Interviewer: What is the target?

Designer: It is a metalloregulator of the ArsR/SmtB transcription factor family, from Microbacterium, and the sequence may cover just one domain. The binder is an antibody Fv.

Interviewer: Here are the sequences.

Target: MDEVEQEDMVFRALTDPTRRTILLLLGSAGQLSVSEISDHFPTIGRTAISAHLRVLREAGLVIEEKEGRRRLYQLGPNRASFAIEFLRQVYESSFVDEASGSRRGRPTREKQRDAQRFARRSVG

Starting Fv: VH: QVQLQQSAAELARPGASVKMSCKASGYTFNNDHAHWIKQRPGQGLEWIGYIGITFNIIEYNQKFRDKTTLTADKSSSTAYMQLSSLTSEDSAVYYCARLIPKTRALEYWGQGTLVTVSA VL: QAVVTQESALTTSPGETVTLTCRSSTGAITEDYYVNWVQEKPDHLFTGLIGGTSYRIPGVPARFSGSLIGDKAALTITGAQTEDEAIYFCALADDADMVFGGGTKLTVL

This is the structural model for those sequences.
Amino acid sequence: MDEVEQEDMVFRALTDPTRRTILLLLGSAGQLSVSEISDHFPTIGRTAISAHLRVLREAGLVIEEKEGRRRLYQLGPNRASFAIEFLRQVYESSFVDEASGSRRGRPTREKQRDAQRFARRSVG
Amino acid sequence: QVQLQQSAAELARPGASVKMSCKASGYTFNNDHAHWIKQRPGQGLEWIGYIGITFNIIEYNQKFRDKTTLTADKSSSTAYMQLSSLTSEDSAVYYCARLIPKTRALEYWGQGTLVTVSA
Amino acid sequence: QAVVTQESALTTSPGETVTLTCRSSTGAITEDYYVNWVQEKPDHLFTGLIGGTSYRIPGVPARFSGSLIGDKAALTITGAQTEDEAIYFCALADDADMVFGGGTKLTVL
Repeated sequence: MDEVEQEDMVFRALTDPTRRTILLLLGSAGQLSVSEISDHFPTIGRTAISAHLRVLREAGLVIEEKEGRRRLYQLGPNRASFAIEFLRQVYESSFVDEASGSRRGRPTREKQRDAQRFARRSVG
Repeated sequence: QVQLQQSAAELARPGASVKMSCKASGYTFNNDHAHWIKQRPGQGLEWIGYIGITFNIIEYNQKFRDKTTLTADKSSSTAYMQLSSLTSEDSAVYYCARLIPKTRALEYWGQGTLVTVSA
Repeated sequence: QAVVTQESALTTSPGETVTLTCRSSTGAITEDYYVNWVQEKPDHLFTGLIGGTSYRIPGVPARFSGSLIGDKAALTITGAQTEDEAIYFCALADDADMVFGGGTKLTVL
């Protein structure tokens, strides 16, 4: 899978508010089973929660690990770092960061290249 | 003894806001959810939404999303509901019920808070 | 949004078995839906009976049971008592929403 396709999968995965809430939950709670995740969404069936987790896993945003018969989920690597850096660069001039006082907080060349690659894909 | 105590009845004018509470005592809940339900005179029950107390996971019935704000204070075991821009259609009894996630049961019900909106 | 339909009224006698039903306009109620049954007695006294479709809440008499029957959810009262005269609501949780039925008035004569 190329990087452009993976990046698009991340954005598609983040469009759904339930999936975003699942990510927040895992960030706070660490590692949870499908049943434990489902307990936080009493108005959503277990099958739908499993489908959300599949979308998140395929986008690389969560990791599934098997522990006996249980399947446990946790946050994956930050596959959204490209989007974080892209948005920072797009809106950096819109935020006067006078509290910083340091230029060492500027994105690295690698992060800047990631943002520019994403921008070119969006244009075409 | 588990008890859900809801705040006292409210009399409000159109356009005002009211904030009601639902406090649990006799039970230290973990991960339970406070559901809010509306009952108008002669009408059935309408689900407003819930708030998960531990992680502030909130779902609204879309009908009430612009009307309602749900909050919670975990340390006091209290859930709150604020209704804004009140109209006569908001005159109702509002119930809180605590749902236990593992059983998916609305196990505990409060006594209701009567809201009367009068011109 | 789903419409949840219940019988408007049912009459039974002490000792009889009665079944109340709950149907969704959007299709069959399956184990992916979570059904609650709630009793309303006079003066707006609400008591939870059943959650998670079939879980009897602690303290609820054993004569109350919840199940799925065909495409519907059901509350069965085995050996109805006169104090069971009440209004019974089902609530169906589905697709990030919860919908109450219109309620069934149960009369025990």

Where is the site?

Designer: It centers on the target loop from F41 to G45, with helical residues S38 to H40 on one side and R46 and T47 on the other. A helical stretch including T21, L25 and S28 lies alongside. Target residues carry no prefix, while H: and L: mark the binder's heavy and light chains, each numbered sequentially. Both the structures and the changes in binding come from a computer model judging predicted interfaces, not from measurement.

Interviewer: What does H:P101Y do, in CDR-H3?

Designer: The calculation sees essentially no difference, so the starting design remains the running best. The proline rests against D39, and tyrosine keeps that contact while also reaching H40. Meanwhile H:R104 loses its hydrogen bond to the F41 backbone, which may offset the added surface.

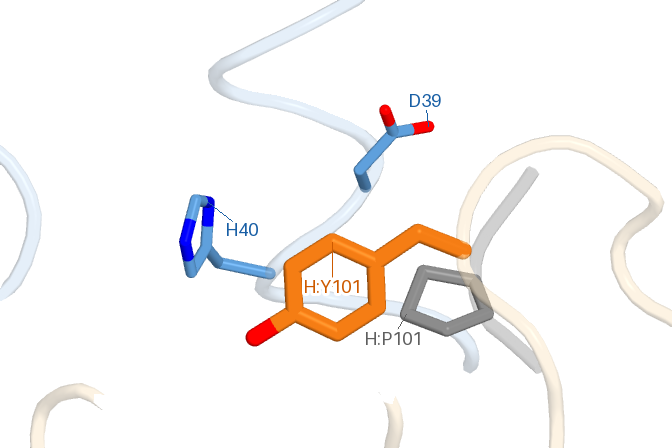
H:P101Y beside D39 and H40, with the old side chain in gray, the new one in orange and target residues in blue. The close-ups each come from a single predicted structure, whose polar contacts are dashed; the discussion ignores those that don't recur across predictions.

Interviewer: How about H:Y50W/L:D95T?

Designer: That design is expected to be a far weaker binder. H:Y50, in CDR-H2, hydrogen-bonds to the H40 backbone and lies against P42 and T43, while L:D95, in CDR-L3, bonds backbone to backbone with T43. The variant cannot be placed reliably on the target. Tryptophan may be too bulky here, but either edit could be responsible.

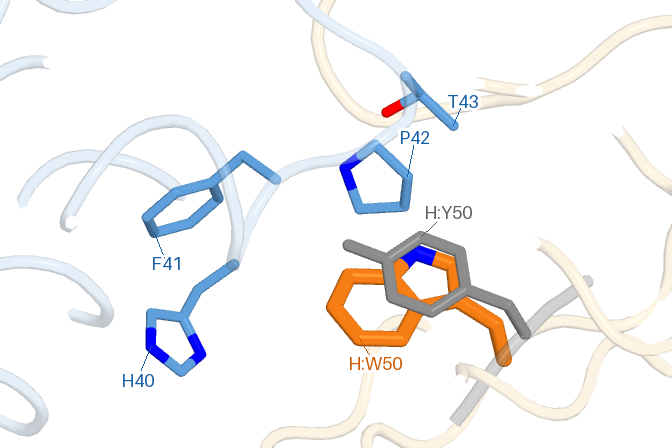
H:Y50W with target residues H40 to T43.

Interviewer: And H:Y50R/L:Y34S?

Designer: The calculation strongly disfavors it, and the binding arrangement is again uncertain. Arginine puts a flexible, charged chain where a ring meets P42 and T43. Serine removes a CDR-L1 ring that only grazes P42 and I44 to R46. Their separate effects are unknown.

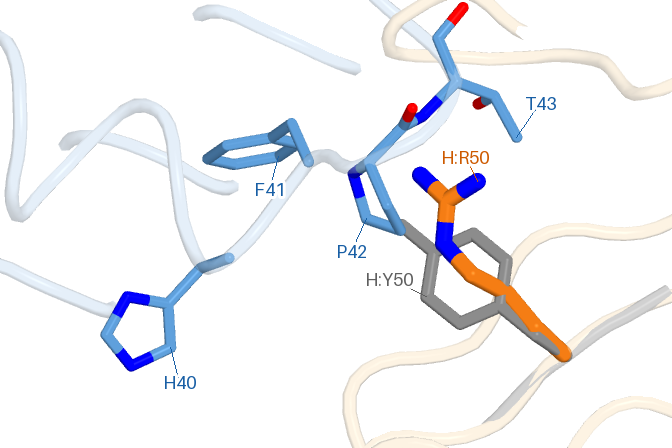
H:Y50R near H40 to T43, with the variant laid onto the earlier design's pose.

Interviewer: What happens with H:R104L?

Designer: A much weaker binder is expected. This CDR-H3 arginine hydrogen-bonds to the backbones of S38, F41 and P42 and to the S38 side chain, and also leans on P42. With leucine, no dependable pose emerges. Arginine can donate hydrogen bonds to several carbonyls where a helix ends, and leucine's side chain donates none, which probably explains the loss.

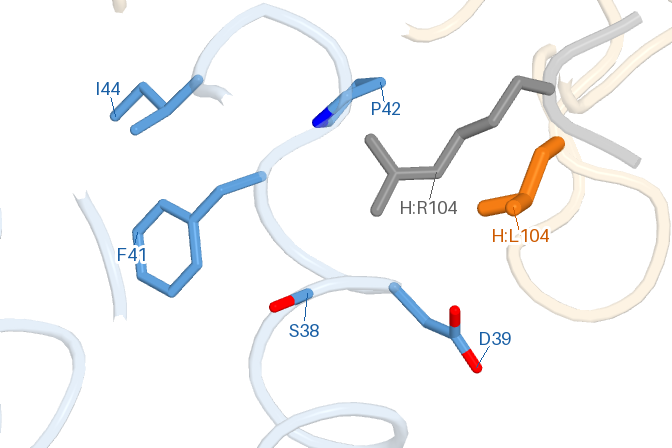
H:R104L among S38, D39, F41, P42 and I44.

Interviewer: What about H:N31I, in CDR-H1?

Designer: It is disfavored by the calculation. The asparagine only brushes H40, yet the isoleucine variant has no trustworthy placement. So faint a contact does not explain the result.

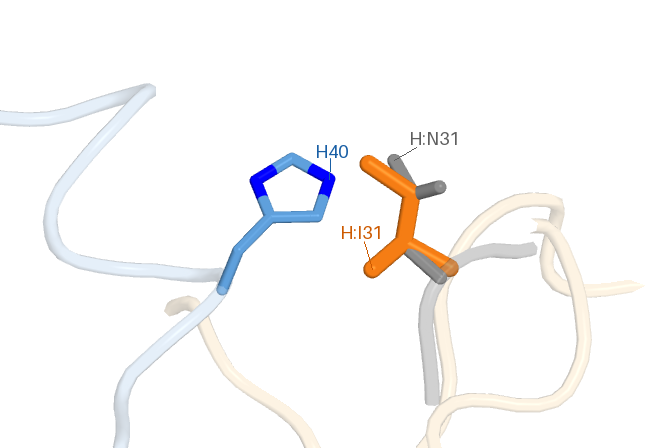
H:N31I near H40, with the variant superimposed on the earlier design's pose.

Interviewer: How does H:L99K/L:Y34Q fare?

Designer: It is expected to bind far more weakly. H:L99, in CDR-H3, sits against P42, and L:Y34 skims the same loop. The model cannot settle on a complex for the variant. A charge beside the nonpolar proline could be costly, as could losing the aromatic ring, and this design cannot separate the two.

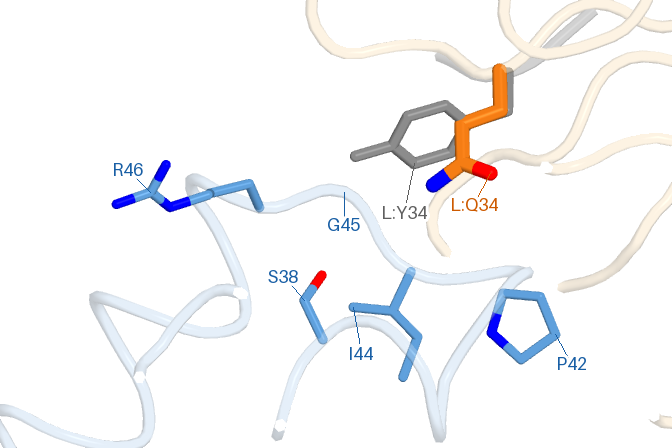
L:Y34Q near S38, P42 and I44 to R46, with the variant laid onto the earlier design's pose.

Interviewer: And L:D97E, in CDR-L3?

Designer: The calculation favors it, and it becomes the running best. Both aspartate and the longer glutamate make only glancing contact with T43. Elsewhere, H:H33 gains a hydrogen bond to the D39 backbone. The benefit may come from a small shift in how the Fv sits, since the local contact does not account for it.

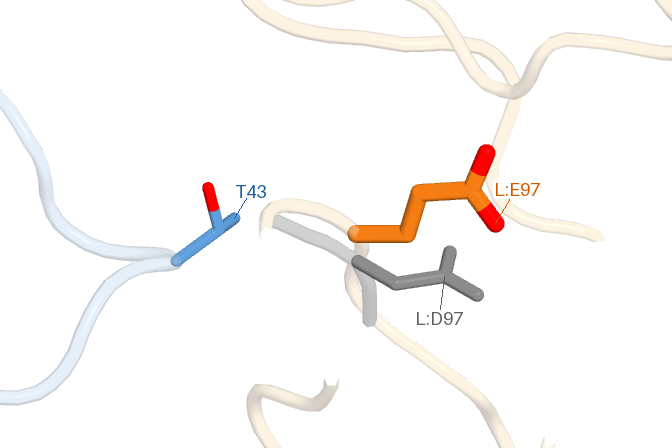
L:D97E next to T43.

Interviewer: What does H:P101G do on that background?

Designer: This design is expected to be a stronger binder and takes over as the running best. Glycine gives up most of the proline's contact with D39. However, H:N31 now hydrogen-bonds to the D39 backbone, and H:H33 switches from that backbone to the backbone of H40, which H:Y50 releases. As tyrosine here made no difference, simply removing proline seems insufficient. Glycine's small size or flexibility may let neighboring loops settle differently.

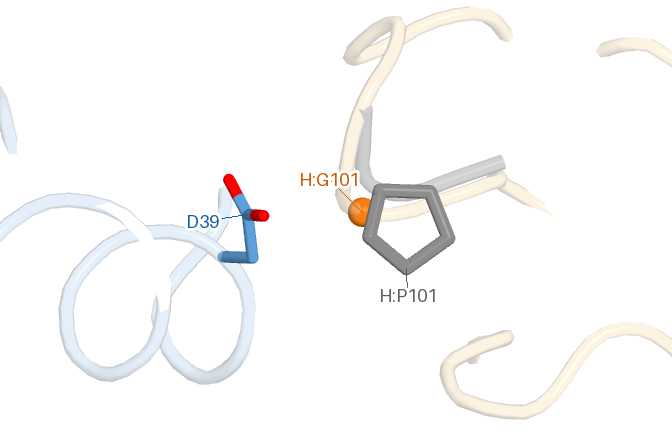
H:P101G next to D39.

Interviewer: What about H:I57N, in CDR-H2?

Designer: A weaker binder is expected. In the running best, isoleucine nestles against T21, L25, H40 and F41. Asparagine keeps the T21 contact and adds a hydrogen bond to the H40 backbone, but gives up the other packing, and L:D32 loses its bond to T47. On this largely nonpolar patch, a new hydrogen bond apparently does not repay the lost hydrophobic contact.

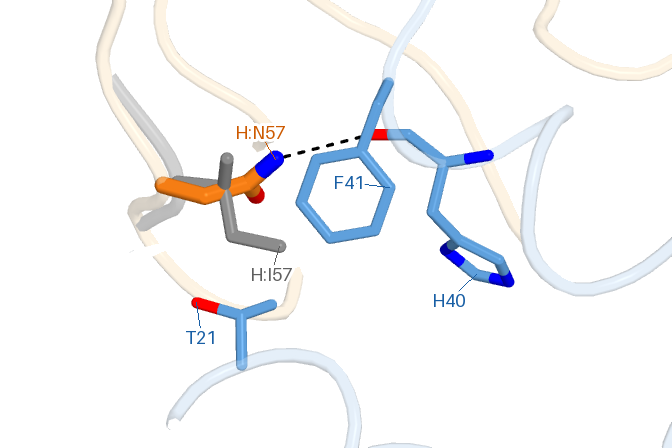
H:I57N with T21, H40 and F41, the old binder being laid onto the new pose.

Interviewer: How does H:N31T/H:L99Y come out?

Designer: It is favored by the calculation, so both edits join the running best. Threonine rests against D39 and H40 without the asparagine's hydrogen bonds to them. Tyrosine retains the leucine's contact with P42, which H:H35 now touches too, and L:D32 gains a bond to the R46 backbone. H:R104 gives up its P42 contacts and its bond to the S38 side chain. Aromatic rings often stack well against proline, which might help, but neither edit can be credited alone.

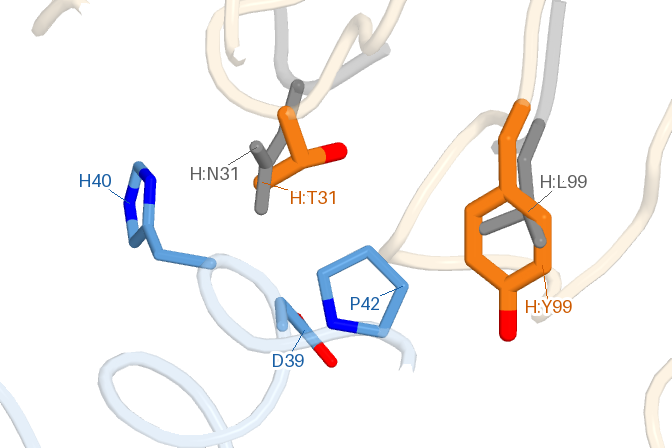
H:N31T/H:L99Y with D39, H40 and P42.

Interviewer: And H:Y50P?

Designer: The calculation disfavors it heavily. Tyrosine spans P42 and T43, whereas proline reaches only P42. H:E59 picks up contact with F41 and hydrogen bonds to T43, but L:D32 loses its bond to the R46 backbone. The new contacts seem a poor substitute for the ring, and proline may also distort the binder's strand. Tyrosine's particular shape looks important, which is consistent with the tryptophan and arginine designs.

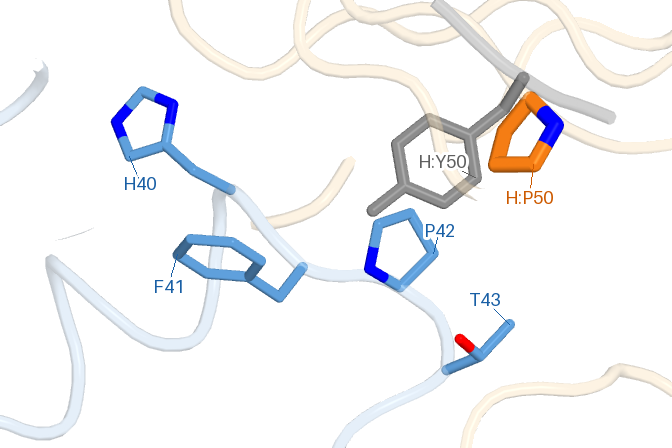
H:Y50P with target residues H40 to T43.

Interviewer: What is the outcome for H:T31H/L:Y34L?

Designer: It is expected to be a much weaker binder. H:T31 touches D39 and H40, and in the running best L:Y34 lies against G45 and hydrogen-bonds to the R46 backbone. The variant yields no reliable pose. Leucine's side chain cannot make that bond, though the larger histidine at H:31 may contribute as well.

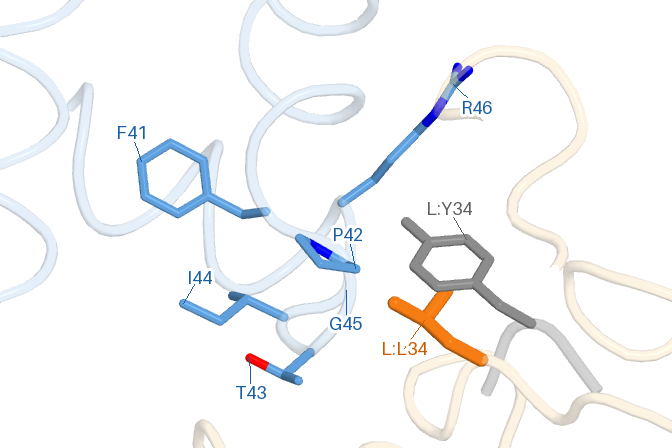
L:Y34L beside target residues F41 to R46.

Interviewer: What about H:E59Q, in CDR-H2?

Designer: The calculation is indifferent, and the edit is not carried forward. Glutamate and glutamine both sit just within reach of T43, so the charge at this peripheral position seems to matter little.

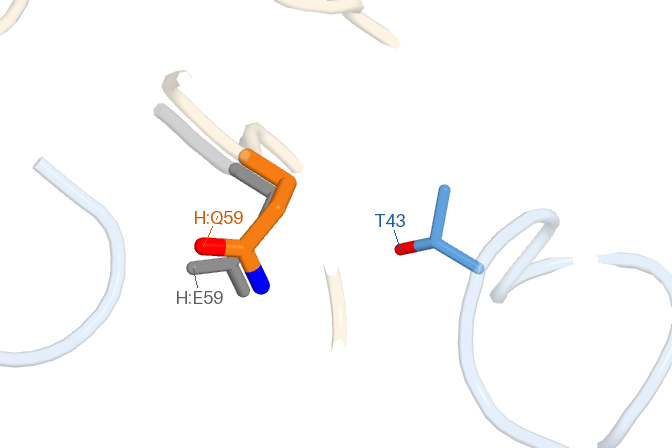
H:E59Q next to T43.

Interviewer: And H:I57P/H:Y99K?

Designer: That pair is strongly disfavored by the calculation. Proline keeps the isoleucine's contacts with T21 and F41 but loses H40, and lysine still reaches P42. Farther away, the framework residue H:W47 parts from T43, and L:D32 loses G45 and its bond to the R46 backbone. The grip on the loop appears to loosen. Both designs with lysine at H:99 fare badly, but each carries another edit.

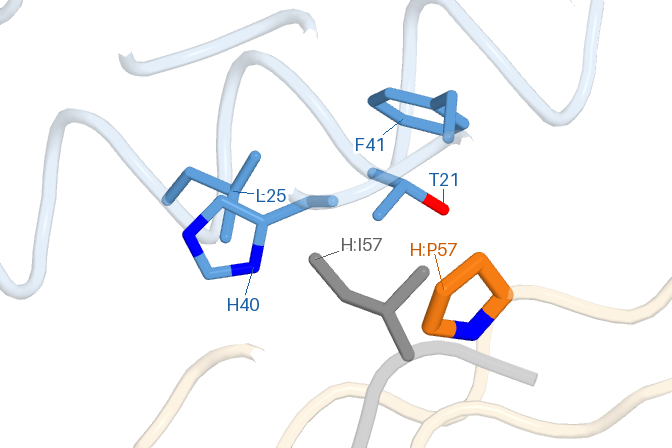
H:I57P with T21, L25, H40 and F41.

Interviewer: What does L:Y34H do by itself?

Designer: A far weaker binder is expected. Tyrosine's packing against G45 and its bond to R46 give way to faint contacts with P42, I44 and G45. L:D32 also loses its bond to the R46 backbone. Histidine is aromatic and can hydrogen-bond, but it is probably too short to do the same job.

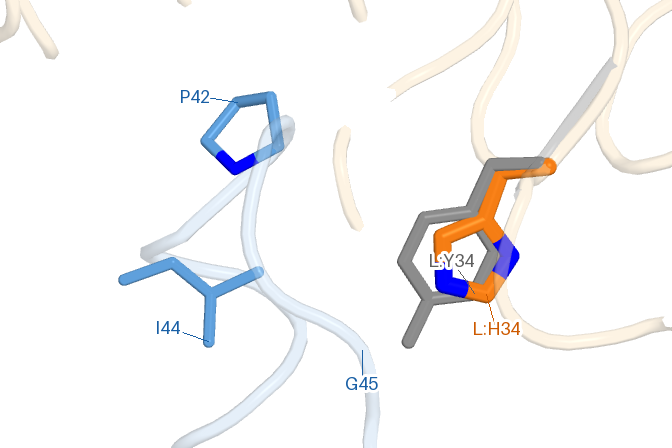
L:Y34H near P42, I44 and G45, with the old binder laid onto the new pose.

Interviewer: And L:Y34F?

Designer: It is disfavored by the calculation, though less severely than histidine. Phenylalanine preserves the G45 contact but lacks the hydroxyl, and the bond to R46 disappears. L:D32 loses its bonds to the R46 and T47 backbones and H:W47 leaves T43, although H:R104 regains a bond to S38. Together, these variants suggest that the ring supplies packing while the hydroxyl helps hold this end of the loop.

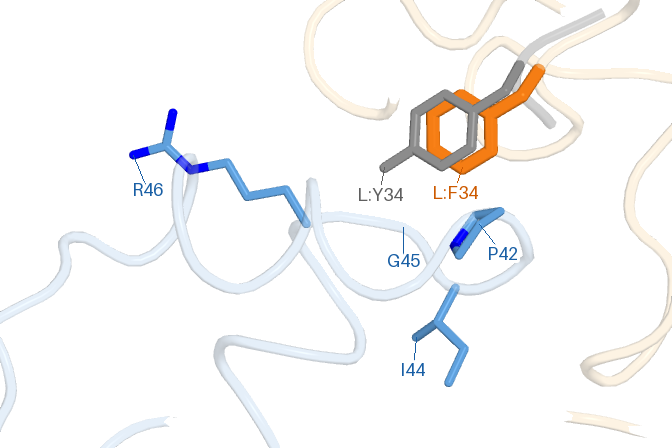
L:Y34F with P42, I44, G45 and R46.

Interviewer: How does H:F55Y/L:A96K fare?

Designer: It is expected to be a stronger binder and becomes the running best. In CDR-H2, tyrosine keeps the phenylalanine's contacts with L25, S28 and H40 and extends to A29. In CDR-L3, lysine preserves the alanine's backbone hydrogen bonds with T43 and adds packing against I44, plausibly through its long hydrocarbon stem. H:I57 loses touch with H40. Each edit widens an existing contact, and either or both could supply the gain.

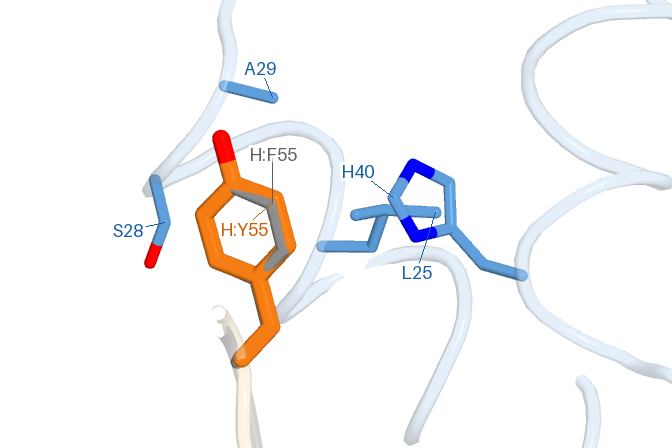
H:F55Y with L25, S28, A29 and H40.

Interviewer: Which design is best overall?

Designer: That one, which carries H:N31T/H:F55Y/H:L99Y/H:P101G/L:A96K/L:D97E. It is expected to be a far stronger binder than the starting Fv, and its interface is predicted with confidence.

Its sequence is: VH: QVQLQQSAAELARPGASVKMSCKASGYTFNTDHAHWIKQRPGQGLEWIGYIGITYNIIEYNQKFRDKTTLTADKSSSTAYMQLSSLTSEDSAVYYCARYIGKTRALEYWGQGTLVTVSA VL: QAVVTQESALTTSPGETVTLTCRSSTGAITEDYYVNWVQEKPDHLFTGLIGGTSYRIPGVPARFSGSLIGDKAALTITGAQTEDEAIYFCALADDKEMVFGGGTKLTVL

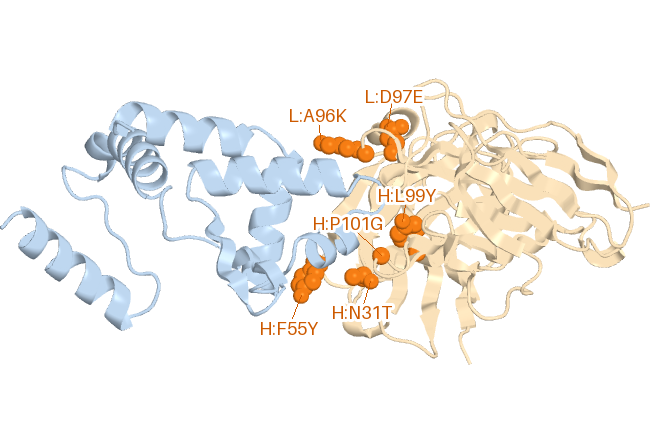
The whole final complex, with the target in pale blue, the binder in pale orange and side chains that differ from the start as orange spheres.

Interviewer: So what does this target want from a binder?

Designer: The predictions favor rings around the central loop and hydrogen bonds to the backbone on either side. H:H33, H:H35, H:Y50 and H:Y99 surround P42. T43 meets H:W47, H:Y50 and L:A93, and bonds with the backbone of L:K96. On one flank, H:R104 bonds to the S38 and F41 backbones and forms a salt bridge with D39, while H:H33 bonds to the H40 backbone. On the other, L:Y34 and L:D32 hold G45 to T47, with tyrosine preferred for both its ring and its hydroxyl.

Along the neighboring helix, the predictions favor hydrophobic isoleucine at H:57, with an aromatic ring at H:55 covering L25 to A29. Glycine at H:101 and glutamate at L:97 each help, apparently indirectly. H:T31, H:Y99, H:Y55 and L:K96 have support only as parts of pairs.

The calculation argues against replacing H:R104, H:Y50 or L:Y34, against asparagine at H:57 or isoleucine at H:31, and, less certainly, against lysine at H:99. A new hydrogen bond is not enough when it costs the packing that already fits the site.